# Shaping a minibinder for a DNA polymerase beta domain

The binder covers a mixed surface on the target, a DNA polymerase beta domain protein region from Chloroflexota. Helices, strands and loops all contribute, presenting aromatic, aliphatic and charged side chains to the 88-residue minibinder.

Target sequence: MDQGDVLRIRRLLRQRRETHRAHLRQEVERLTGCAAALGVQRVILFGSLARDEDGLTSDLDLLIVWDTPLDFLERTVELYRRFQPRVATDLLVYTPVEMTWMSQTPLVRLALQEGRVLYEA

Starting binder: MPFGLLDFLLSSDDDDVRKAFDRIYNKVRNAMIRRGKSERVIRRFERKFKRFKRAFLKAKRRGEDFRAFVIFNRFLYFIYKEYFEDDD

A model of the two together, with the target as the first chain:
């Protein structure tokens, strides 16, 4: 393999990473729009993409504040049904009332500390 | 005390976690029976459920709360896709 081949491979890998990142950001915009249309109160991006540590196989991690009577299992499944994610997506869904004390838990604190608010009603 | 299910699982000892997973298993299994799923399909789900539970407990014991969240959420997605999506 000569030096021209190495440079070509490096450029291809960088282009694939940038294309995947653009795909992730496009999906984030789509999902945020879906959430806003459902009347959720807040959408927070966290995890590797929020930290700019995303790779070729990175997931989307979303914290969603949604005022709904559905329980934890039901509302998470409902959002998967409504969103139909096009990339691997992890959803953490709490009501505004639950957030008053869940914000003190380690996982939610981390999501709030490193996260980016994508939508707030 | 009002906790989310995931935060309860992450903060509880192993025995309480196992009891909570048993309740989830029975809820899903009963829904599968009501939908007419065969015994073979239910046994396959049981094996996958046990693997999920084991992986979740392992991540939790290591203090890897984010990893445990991902494992739990992927299993919720699997439940939706394989067993609670509209039958067509």
């Amino acid at each position: 393999m000569d030096q021209g081949d190495v440079l070509r491979i490096r450029r291809l890998l960088r282009q694939r990473r940038e294309t995947h990142r653009a795909h992730l950001r496009q999906e984030v915009e789509r999902l945020t729009g879906c959430a806003a249309a459902l009347g959720v109160q807040r959408v927070i991006l966290f995890g590797s993409l929020a930290r700019d540590e995303d790779g070729l196989t990175s997931d989307l991690d979303l914290l969603i504040v949604w005022d709904t009577p559905l329980d934890f299992l039901e509302r998470t499944v409902e959002l998967y049904r409504r969103f139909q994610p096009r990339v691997a997506t992890d959803l953490l869904v709490y009501t505004p009332v639950e957030m008053t004390w869940m914000s003190q838990t380690p996982l939610v604190r981390l999501a709030l500390q490193e996260g980016r608010v994508l939508y707030e009603a | 005390m009002p906790f989310g299910l995931l935060d309860f699982l992450l903060s509880s000892d192993d025995d309480d976690v196992r009891k909570a997973f048993d309740r989830i298993y029975n809820k899903v299994r009963n829904a599968m029976i009501r939908r007419g799923k065969s015994e073979r399909v239910i046994r396959r789900f049981e094996r996958k459920f046990k693997r999920f539970k084991r992986a979740f407990l392992k991540a939790k014991r290591r203090g890897e709360d984010f990893r445990a969240f991902v494992i739990f959420n992927r299993f919720l997605y699997f439940i939706y896709k394989e067993y609670f999506e509209d039958d067509d």

All structures are computed, as is every verdict on whether a change strengthens, weakens or maintains binding; nothing is measured. Each round modifies the best design so far, called the reference. Changed residues always belong to the binder, and the partners they touch belong to the target.

## Helix 4 and the target's strands

What happens with Phe69Leu and Tyr77Leu? Phe69 lies against the target's Phe46, Asp90, Leu91, Leu92 and Leu107, and Tyr77 against its Tyr80. Predicted binding is much weaker, and the starting design remains the reference. No reliable pose emerges. Shrinking both rings at once may leave too little contact surface.

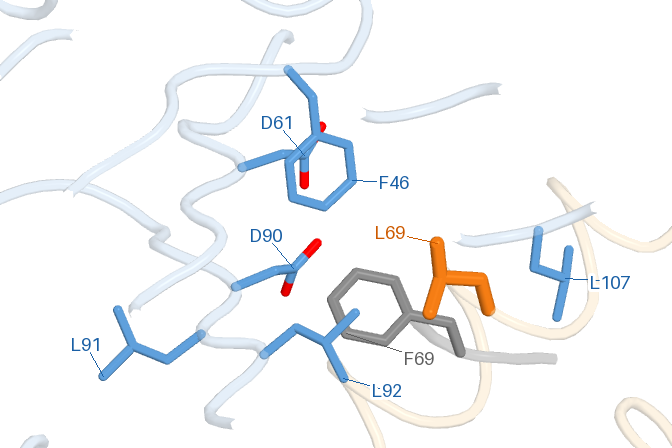
Phe69Leu near the target's Phe46, Leu92 and Leu107, with the old side chain gray, the new one orange and target residues blue. Throughout, dashed lines are the polar contacts of just the one model drawn; the text goes by what most predictions agree on, which may be fewer bonds.

How do Phe3Tyr and Phe69Tyr fare? Phe3, in the N-terminal loop, touches the target's Trp101 and Met102, while Phe69 sits as before. The pair is computed to be strongly unfavorable and is dropped. The binder cannot be placed confidently; an added hydroxyl may be costly to bury, though at which site is unclear.

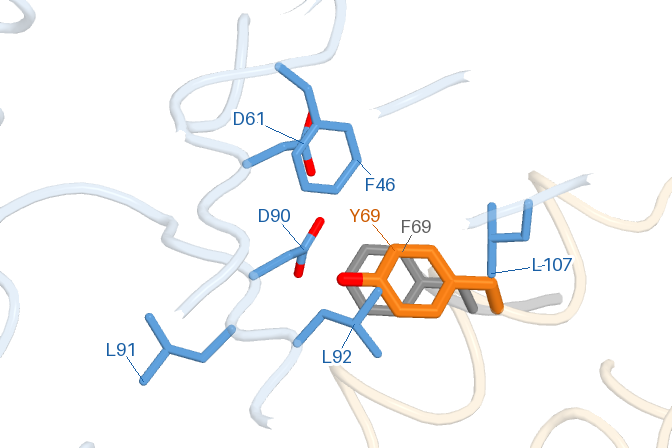
Phe69Tyr among the target's Phe46, Asp90, Leu92 and Leu107.

What about Met1Gln with Val70Lys? Met1 has no lasting partner, and Val70 rests against the target's Asp90. Predicted binding is stronger, and this becomes the reference. Gln1 stays free, while Lys70 forms salt bridges with Asp59, Asp61 and Asp90. A positive charge facing this acidic cluster is the likely reason, although it is not tested alone.

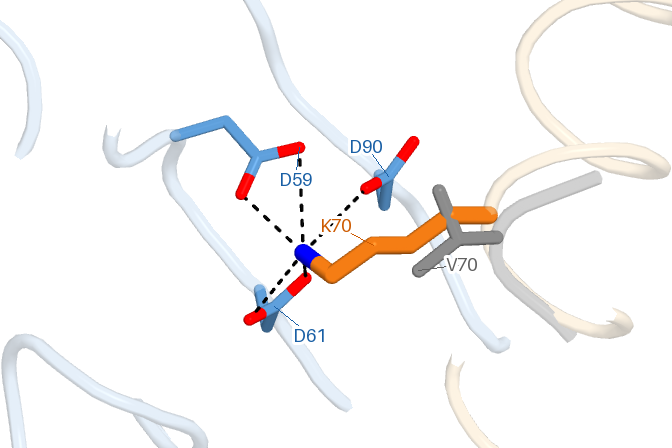
Val70Lys beside the target's Asp59, Asp61 and Asp90.

## Polar contacts of helices 2 and 4

Do Leu10Met and Tyr80Phe make a difference? Leu10 grazes the target's Leu107. The binder's Tyr80 meets the target's Val77, Tyr80 and Arg81 and hydrogen-bonds to Gln84. The changes are computed to be unfavorable and are discarded. Met10 finds no regular partner, and Phe80 keeps the packing but loses the hydrogen bond, which suggests that the hydroxyl helps.

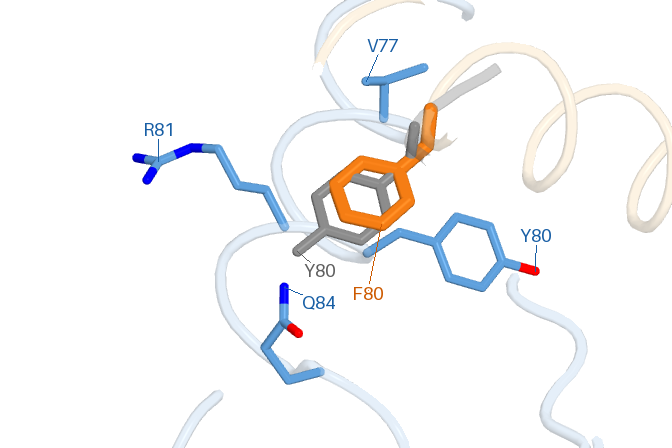
Tyr80Phe with the target's Val77, Tyr80, Arg81 and Gln84.

What follows from Leu5Met, Lys27Met and Arg74Gln? Leu5 touches the target's Phe72. Lys27, on helix 2, contacts Leu73 and pairs with Asp71 and Glu74, while Arg74 pairs with Asp59 and Asp90. Predicted binding is far weaker, so the reference stands. No dependable complex is modelled, plausibly because two acidic patches lose positive partners together.

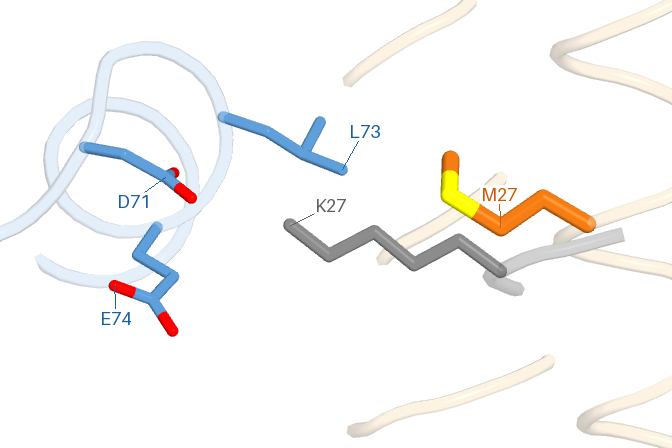
Lys27Met near the target's Asp71, Leu73 and Glu74.

And Arg74Ile with Tyr80Phe? The old side chains provide salt bridges to the target's Asp59 and Asp90 and the hydrogen bond to Gln84. This pair is computed to be very unfavorable and is set aside. The pose is uncertain. Tyr80Phe still allowed a pose earlier, so suspicion falls on the loss of Arg74.

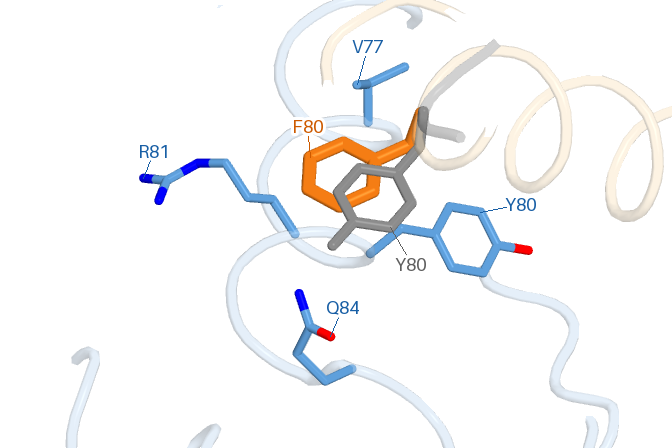
Tyr80Phe laid onto the reference pose, beside the target's Val77, Tyr80, Arg81 and Gln84.

## The hydrophobic patches and the N-terminus

How does the design respond to Lys27Arg, Phe66Met and Phe69Tyr? Lys27 bridges to the target's Asp71 and Glu74, Phe66 touches Phe46, Leu107 and Leu110, and Phe69 lies alongside. Predicted binding is about the same, and the reference is retained. Arg27 preserves the salt bridges, Met66 reaches only Leu107, and Tyr69 keeps most of its neighbors. Tyrosine can evidently fit here, which casts doubt on Phe3Tyr in the second round.

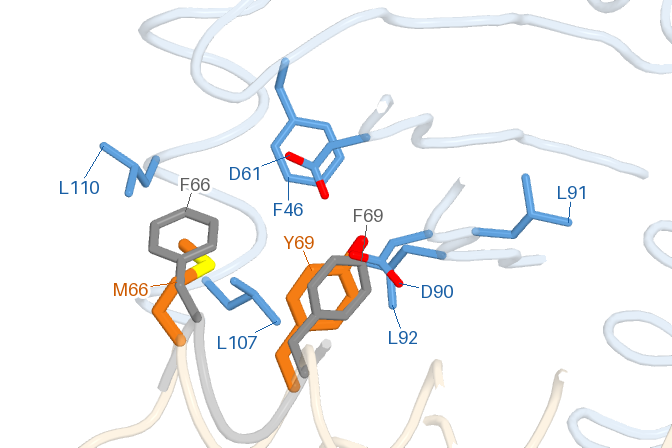
Phe69Tyr and Phe66Met with the target's Phe46, Leu92, Leu107 and Leu110.

What do Phe3Leu and Gly4Pro bring? Phe3 leans on the target's Met102, and Gly4 only brushes Phe72, Tyr94 and Met102. Predicted binding is much stronger, making this the reference. Leu3 skims Trp101, while Pro4 nestles among Phe72, Tyr94, Glu98, Trp101 and Met102. Proline probably fills this aromatic hollow and stiffens the loop, though Leu3 may share the credit.

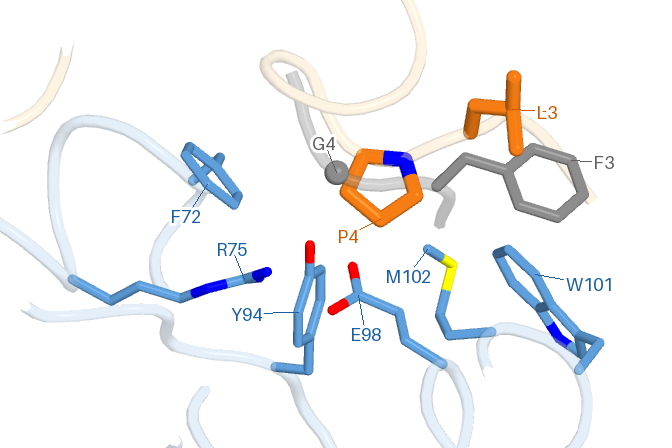
Gly4Pro and Phe3Leu near the target's Phe72, Tyr94, Glu98, Trp101 and Met102.

What is the effect of Leu5Met and Leu6Thr? Both helix 1 leucines contact the target's Phe72, and Leu5 also reaches Leu73. The result is computed to be highly unfavorable and is not kept. Met5 retains only Phe72, and Thr6 touches Leu107 instead. Thinner hydrophobic cover over Phe72 may be the cost.

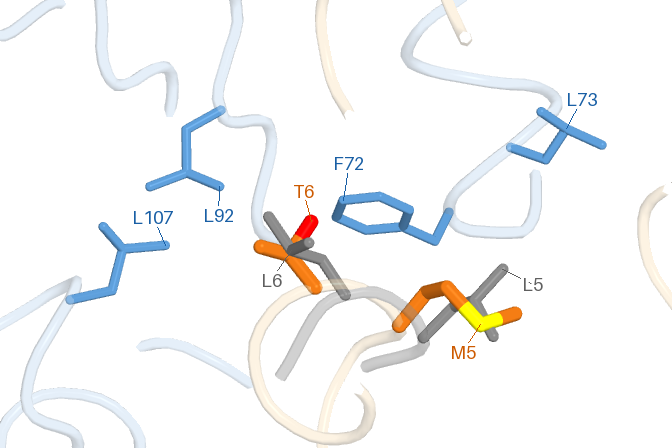
Leu6Thr and Leu5Met with the target's Phe72, Leu73 and Leu107.

## Along helix 4 and at the edges

Where do Phe66Arg, Leu76Ala and Tyr77His lead? Phe66 now touches the target's Phe46 and Asp61, Leu76 its Leu73 and Thr76, and Tyr77 its Tyr80. The set is computed to be favorable and becomes the reference. Arg66 forms a salt bridge with Glu114, despite the like charge of nearby Arg51. Ala76 meets Thr76 and Tyr80, and His77 stays against Tyr80. The binder's Ile79 and Phe84 gain contacts, so both the new charge pair and closer seating of the helix may contribute.

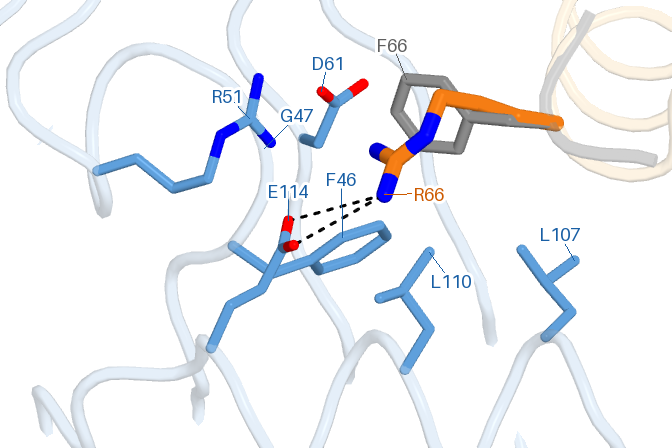
Phe66Arg among the target's Phe46, Arg51, Asp61 and Glu114.

Do Gln1Lys and Asp15Pro matter? Gln1 lies against the target's Trp101, while Asp15, on helix 2, has no persistent partner. Predicted binding is essentially unchanged, and the reference stays. Lys1 still touches Trp101 and Pro15 remains free, suggesting tolerant positions.

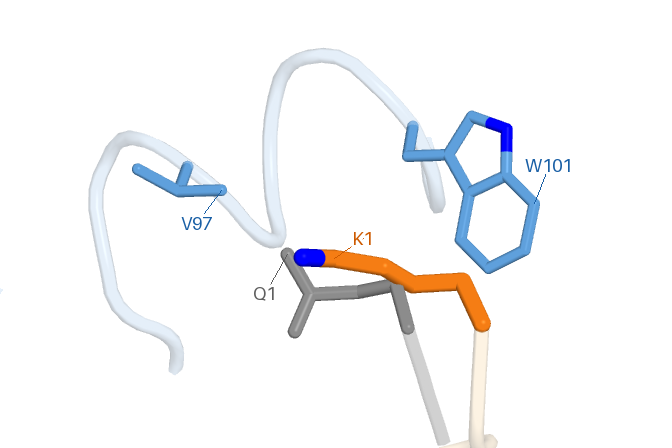
Gln1Lys beside the target's Val97 and Trp101.

What comes of Tyr83Ala and Phe84Tyr? At the end of helix 4, Tyr83 contacts the target's Val77 and Phe84 its Arg81. Predicted binding is weaker, and neither change is kept. Ala83 loses contact, Tyr84 hardly reaches Val77, and the distant Arg66 loses its salt bridge. These rings may help steady the whole helix.

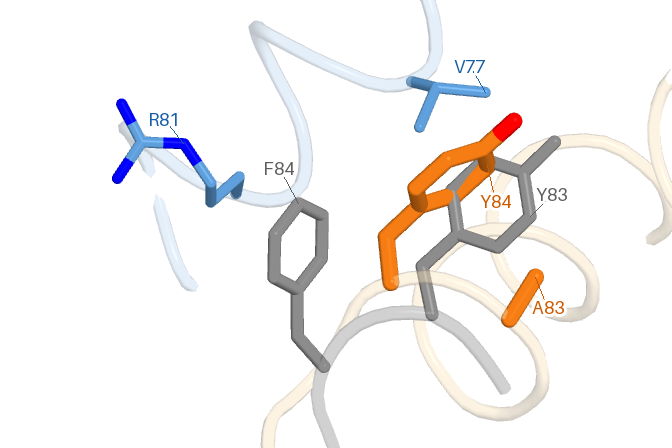
Phe84Tyr and Tyr83Ala with the target's Val77 and Arg81.

## The aromatic hollow and the helix around Thr76

How do Pro4Gly and Lys70Thr play out? Pro4 occupies the target's aromatic hollow, and Lys70 faces its aspartate cluster. Together they are computed to be strongly unfavorable and are rejected. No convincing pose remains, consistent with losing both packing and charge pairing, though their shares cannot be separated.

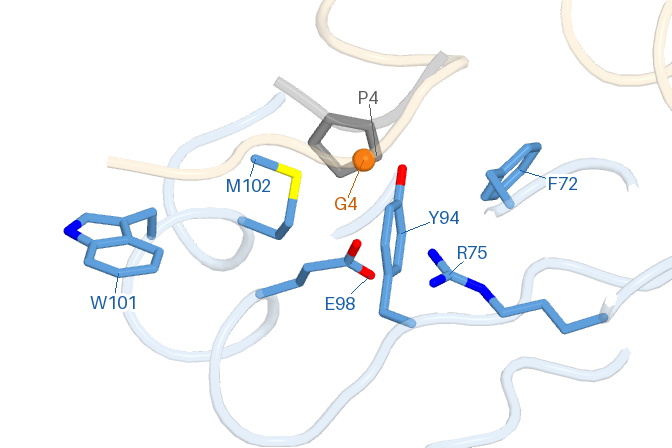
Pro4Gly near the target's Phe72, Tyr94, Trp101 and Met102.

What about Leu5Phe with Ala76Asp? Leu5 touches the target's Phe72, and Ala76 sits against Thr76 and Tyr80. Predicted binding drops sharply, leaving the reference in place. The binder's position is unresolved. Aspartate may be buried without a countercharge, or the new ring may crowd Phe72.

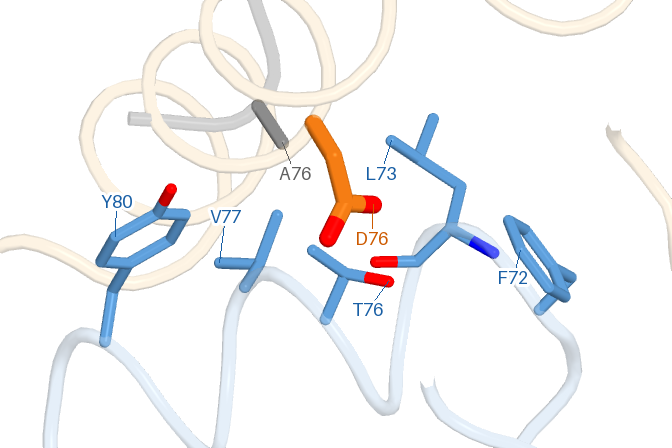
Ala76Asp laid onto the reference pose, near the target's Leu73, Thr76 and Tyr80.

How do Asp7Glu and Phe84Tyr compare with the reference? Asp7 hydrogen-bonds to the target's Tyr94 and touches Met102, while Phe84 rests on Arg81. Predicted binding is far weaker, and the pair is dropped. Glu7 keeps the hydrogen bond and adds Thr105, and Tyr84 adds Val77. The contacts do not explain so large a decline.

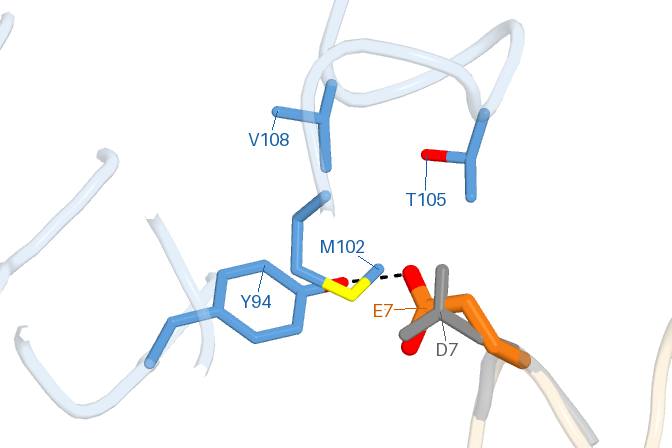
Asp7Glu with the target's Tyr94, Met102 and Thr105.

What happens with Ala76Pro and Ile79Val? Ala76 faces the target's Thr76 and Tyr80, and Ile79 its Leu73 and Val77. The combination is computed to be very unfavorable and is not adopted. No trustworthy pose is found. Proline lacks the backbone hydrogen that a helix needs and probably distorts helix 4.

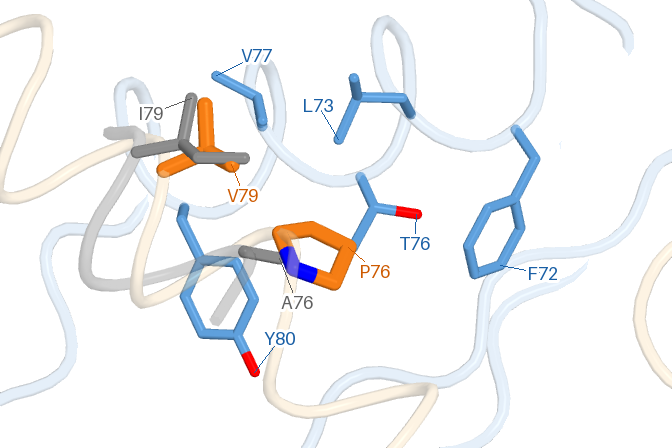
Ala76Pro and Ile79Val near the target's Leu73, Thr76, Val77 and Tyr80.

## Helices 1 and 4 around the target's Phe72

What results from Leu6Asp, Asp7Leu and Ala76Lys? Leu6 contacts the target's Phe72, Asp7 bonds to Tyr94, and Ala76 adjoins Thr76 and Tyr80. Predicted binding is much weaker, so the reference holds. Asp6 takes over the Tyr94 hydrogen bond, Leu7 touches Met102 and Thr105, and Lys76 lies among Phe72, Leu73 and Thr76. Placing charges against largely nonpolar surface is a likely penalty.

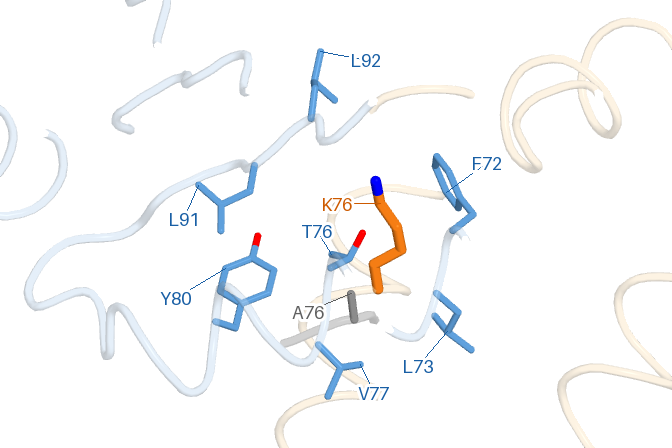
Ala76Lys among the target's Phe72, Leu73, Thr76 and Tyr80.

And Asp7His with Phe72Met? Asp7 bonds to the target's Tyr94, and the binder's Phe72 lies against the target's Phe72 and Leu73. These changes are computed to be highly unfavorable and are discarded. His7 keeps the hydrogen bond, but Met72 makes only glancing contact. Lost ring packing may be responsible, although every design replacing Asp7 has fared poorly.

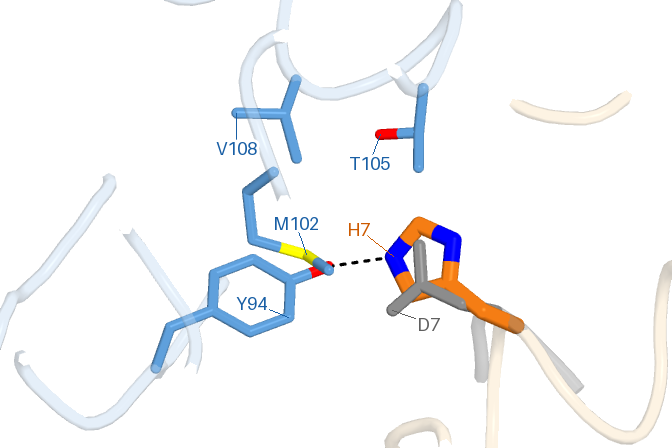
Asp7His with the target's Tyr94, Met102 and Thr105.

What do Leu6Phe, Phe69Gln and Ile79Val do together? Leu6 touches the target's Phe72, Phe69 spans the patch around Phe46 and Leu92, and Ile79 meets Leu73 and Val77. Predicted binding holds roughly level, and the reference is unchanged. Phe6 adds Leu107, Gln69 keeps only Leu92 and Leu107, and Val79 keeps Val77. The larger Phe6 may offset these losses; a ring at position 69 appears dispensable in this setting.

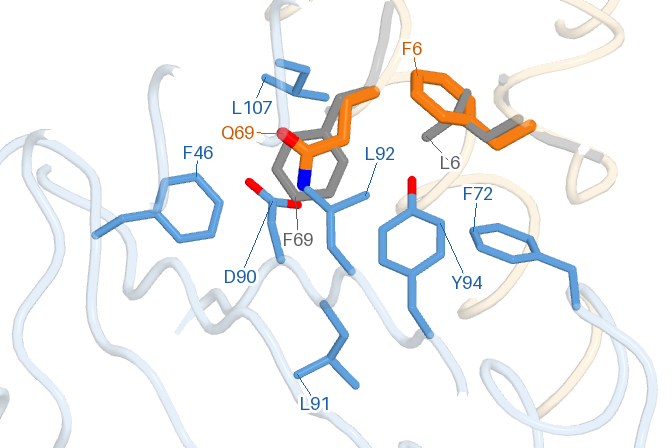
Phe69Gln and Leu6Phe with the target's Phe46, Phe72, Leu92 and Leu107.

## What this target wants from a binder

The best design overall comes from the tenth round and carries Met1Gln, Phe3Leu, Gly4Pro, Phe66Arg, Val70Lys, Leu76Ala and Tyr77His. Its interface is modelled with confidence, and its predicted binding is much stronger than the starting design's.

Final binder: QPLPLLDFLLSSDDDDVRKAFDRIYNKVRNAMIRRGKSERVIRRFERKFKRFKRAFLKAKRRGEDRRAFKIFNRFAHFIYKEYFEDDD

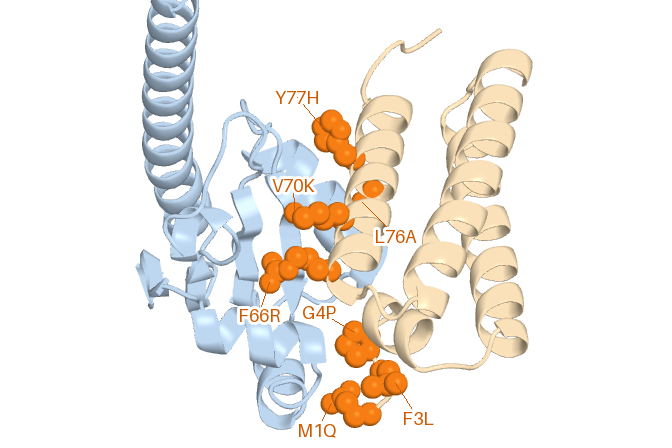
The final complex, with the target pale blue, the binder pale orange and side chains that differ from the start as orange spheres.

Because changes came in groups, advice on single positions is inferred. The predictions favor proline at binder position 4, in the hollow by the target's Tyr94 and Trp101, and aspartate at 7, bonded to Tyr94. Around the target's Phe72, they favor leucine at 5, a sizeable hydrophobic residue at 6 and phenylalanine at 72.

They also favor positive charges facing acidic patches: Lys70 at the target's Asp59, Asp61 and Asp90, lysine or arginine at 27 by Asp71 and Glu74, and possibly Arg66 by Glu114. Arg74 seems worth retaining, although it has no steady contact in the final model.

Along helix 4, the favored pattern is a small alanine at 76, tyrosine at 80 for the target's Gln84, and Tyr83 and Phe84 at the end. The binder's Asn73, never varied, hydrogen-bonds to the target's Tyr80 and the Leu91 backbone. Position 69 makes broad contact yet accepts tyrosine or glutamine in some combinations.

The predictions argue against charge or proline at 76, polar residues at 6, and removing positive charges opposite the target's acidic patches.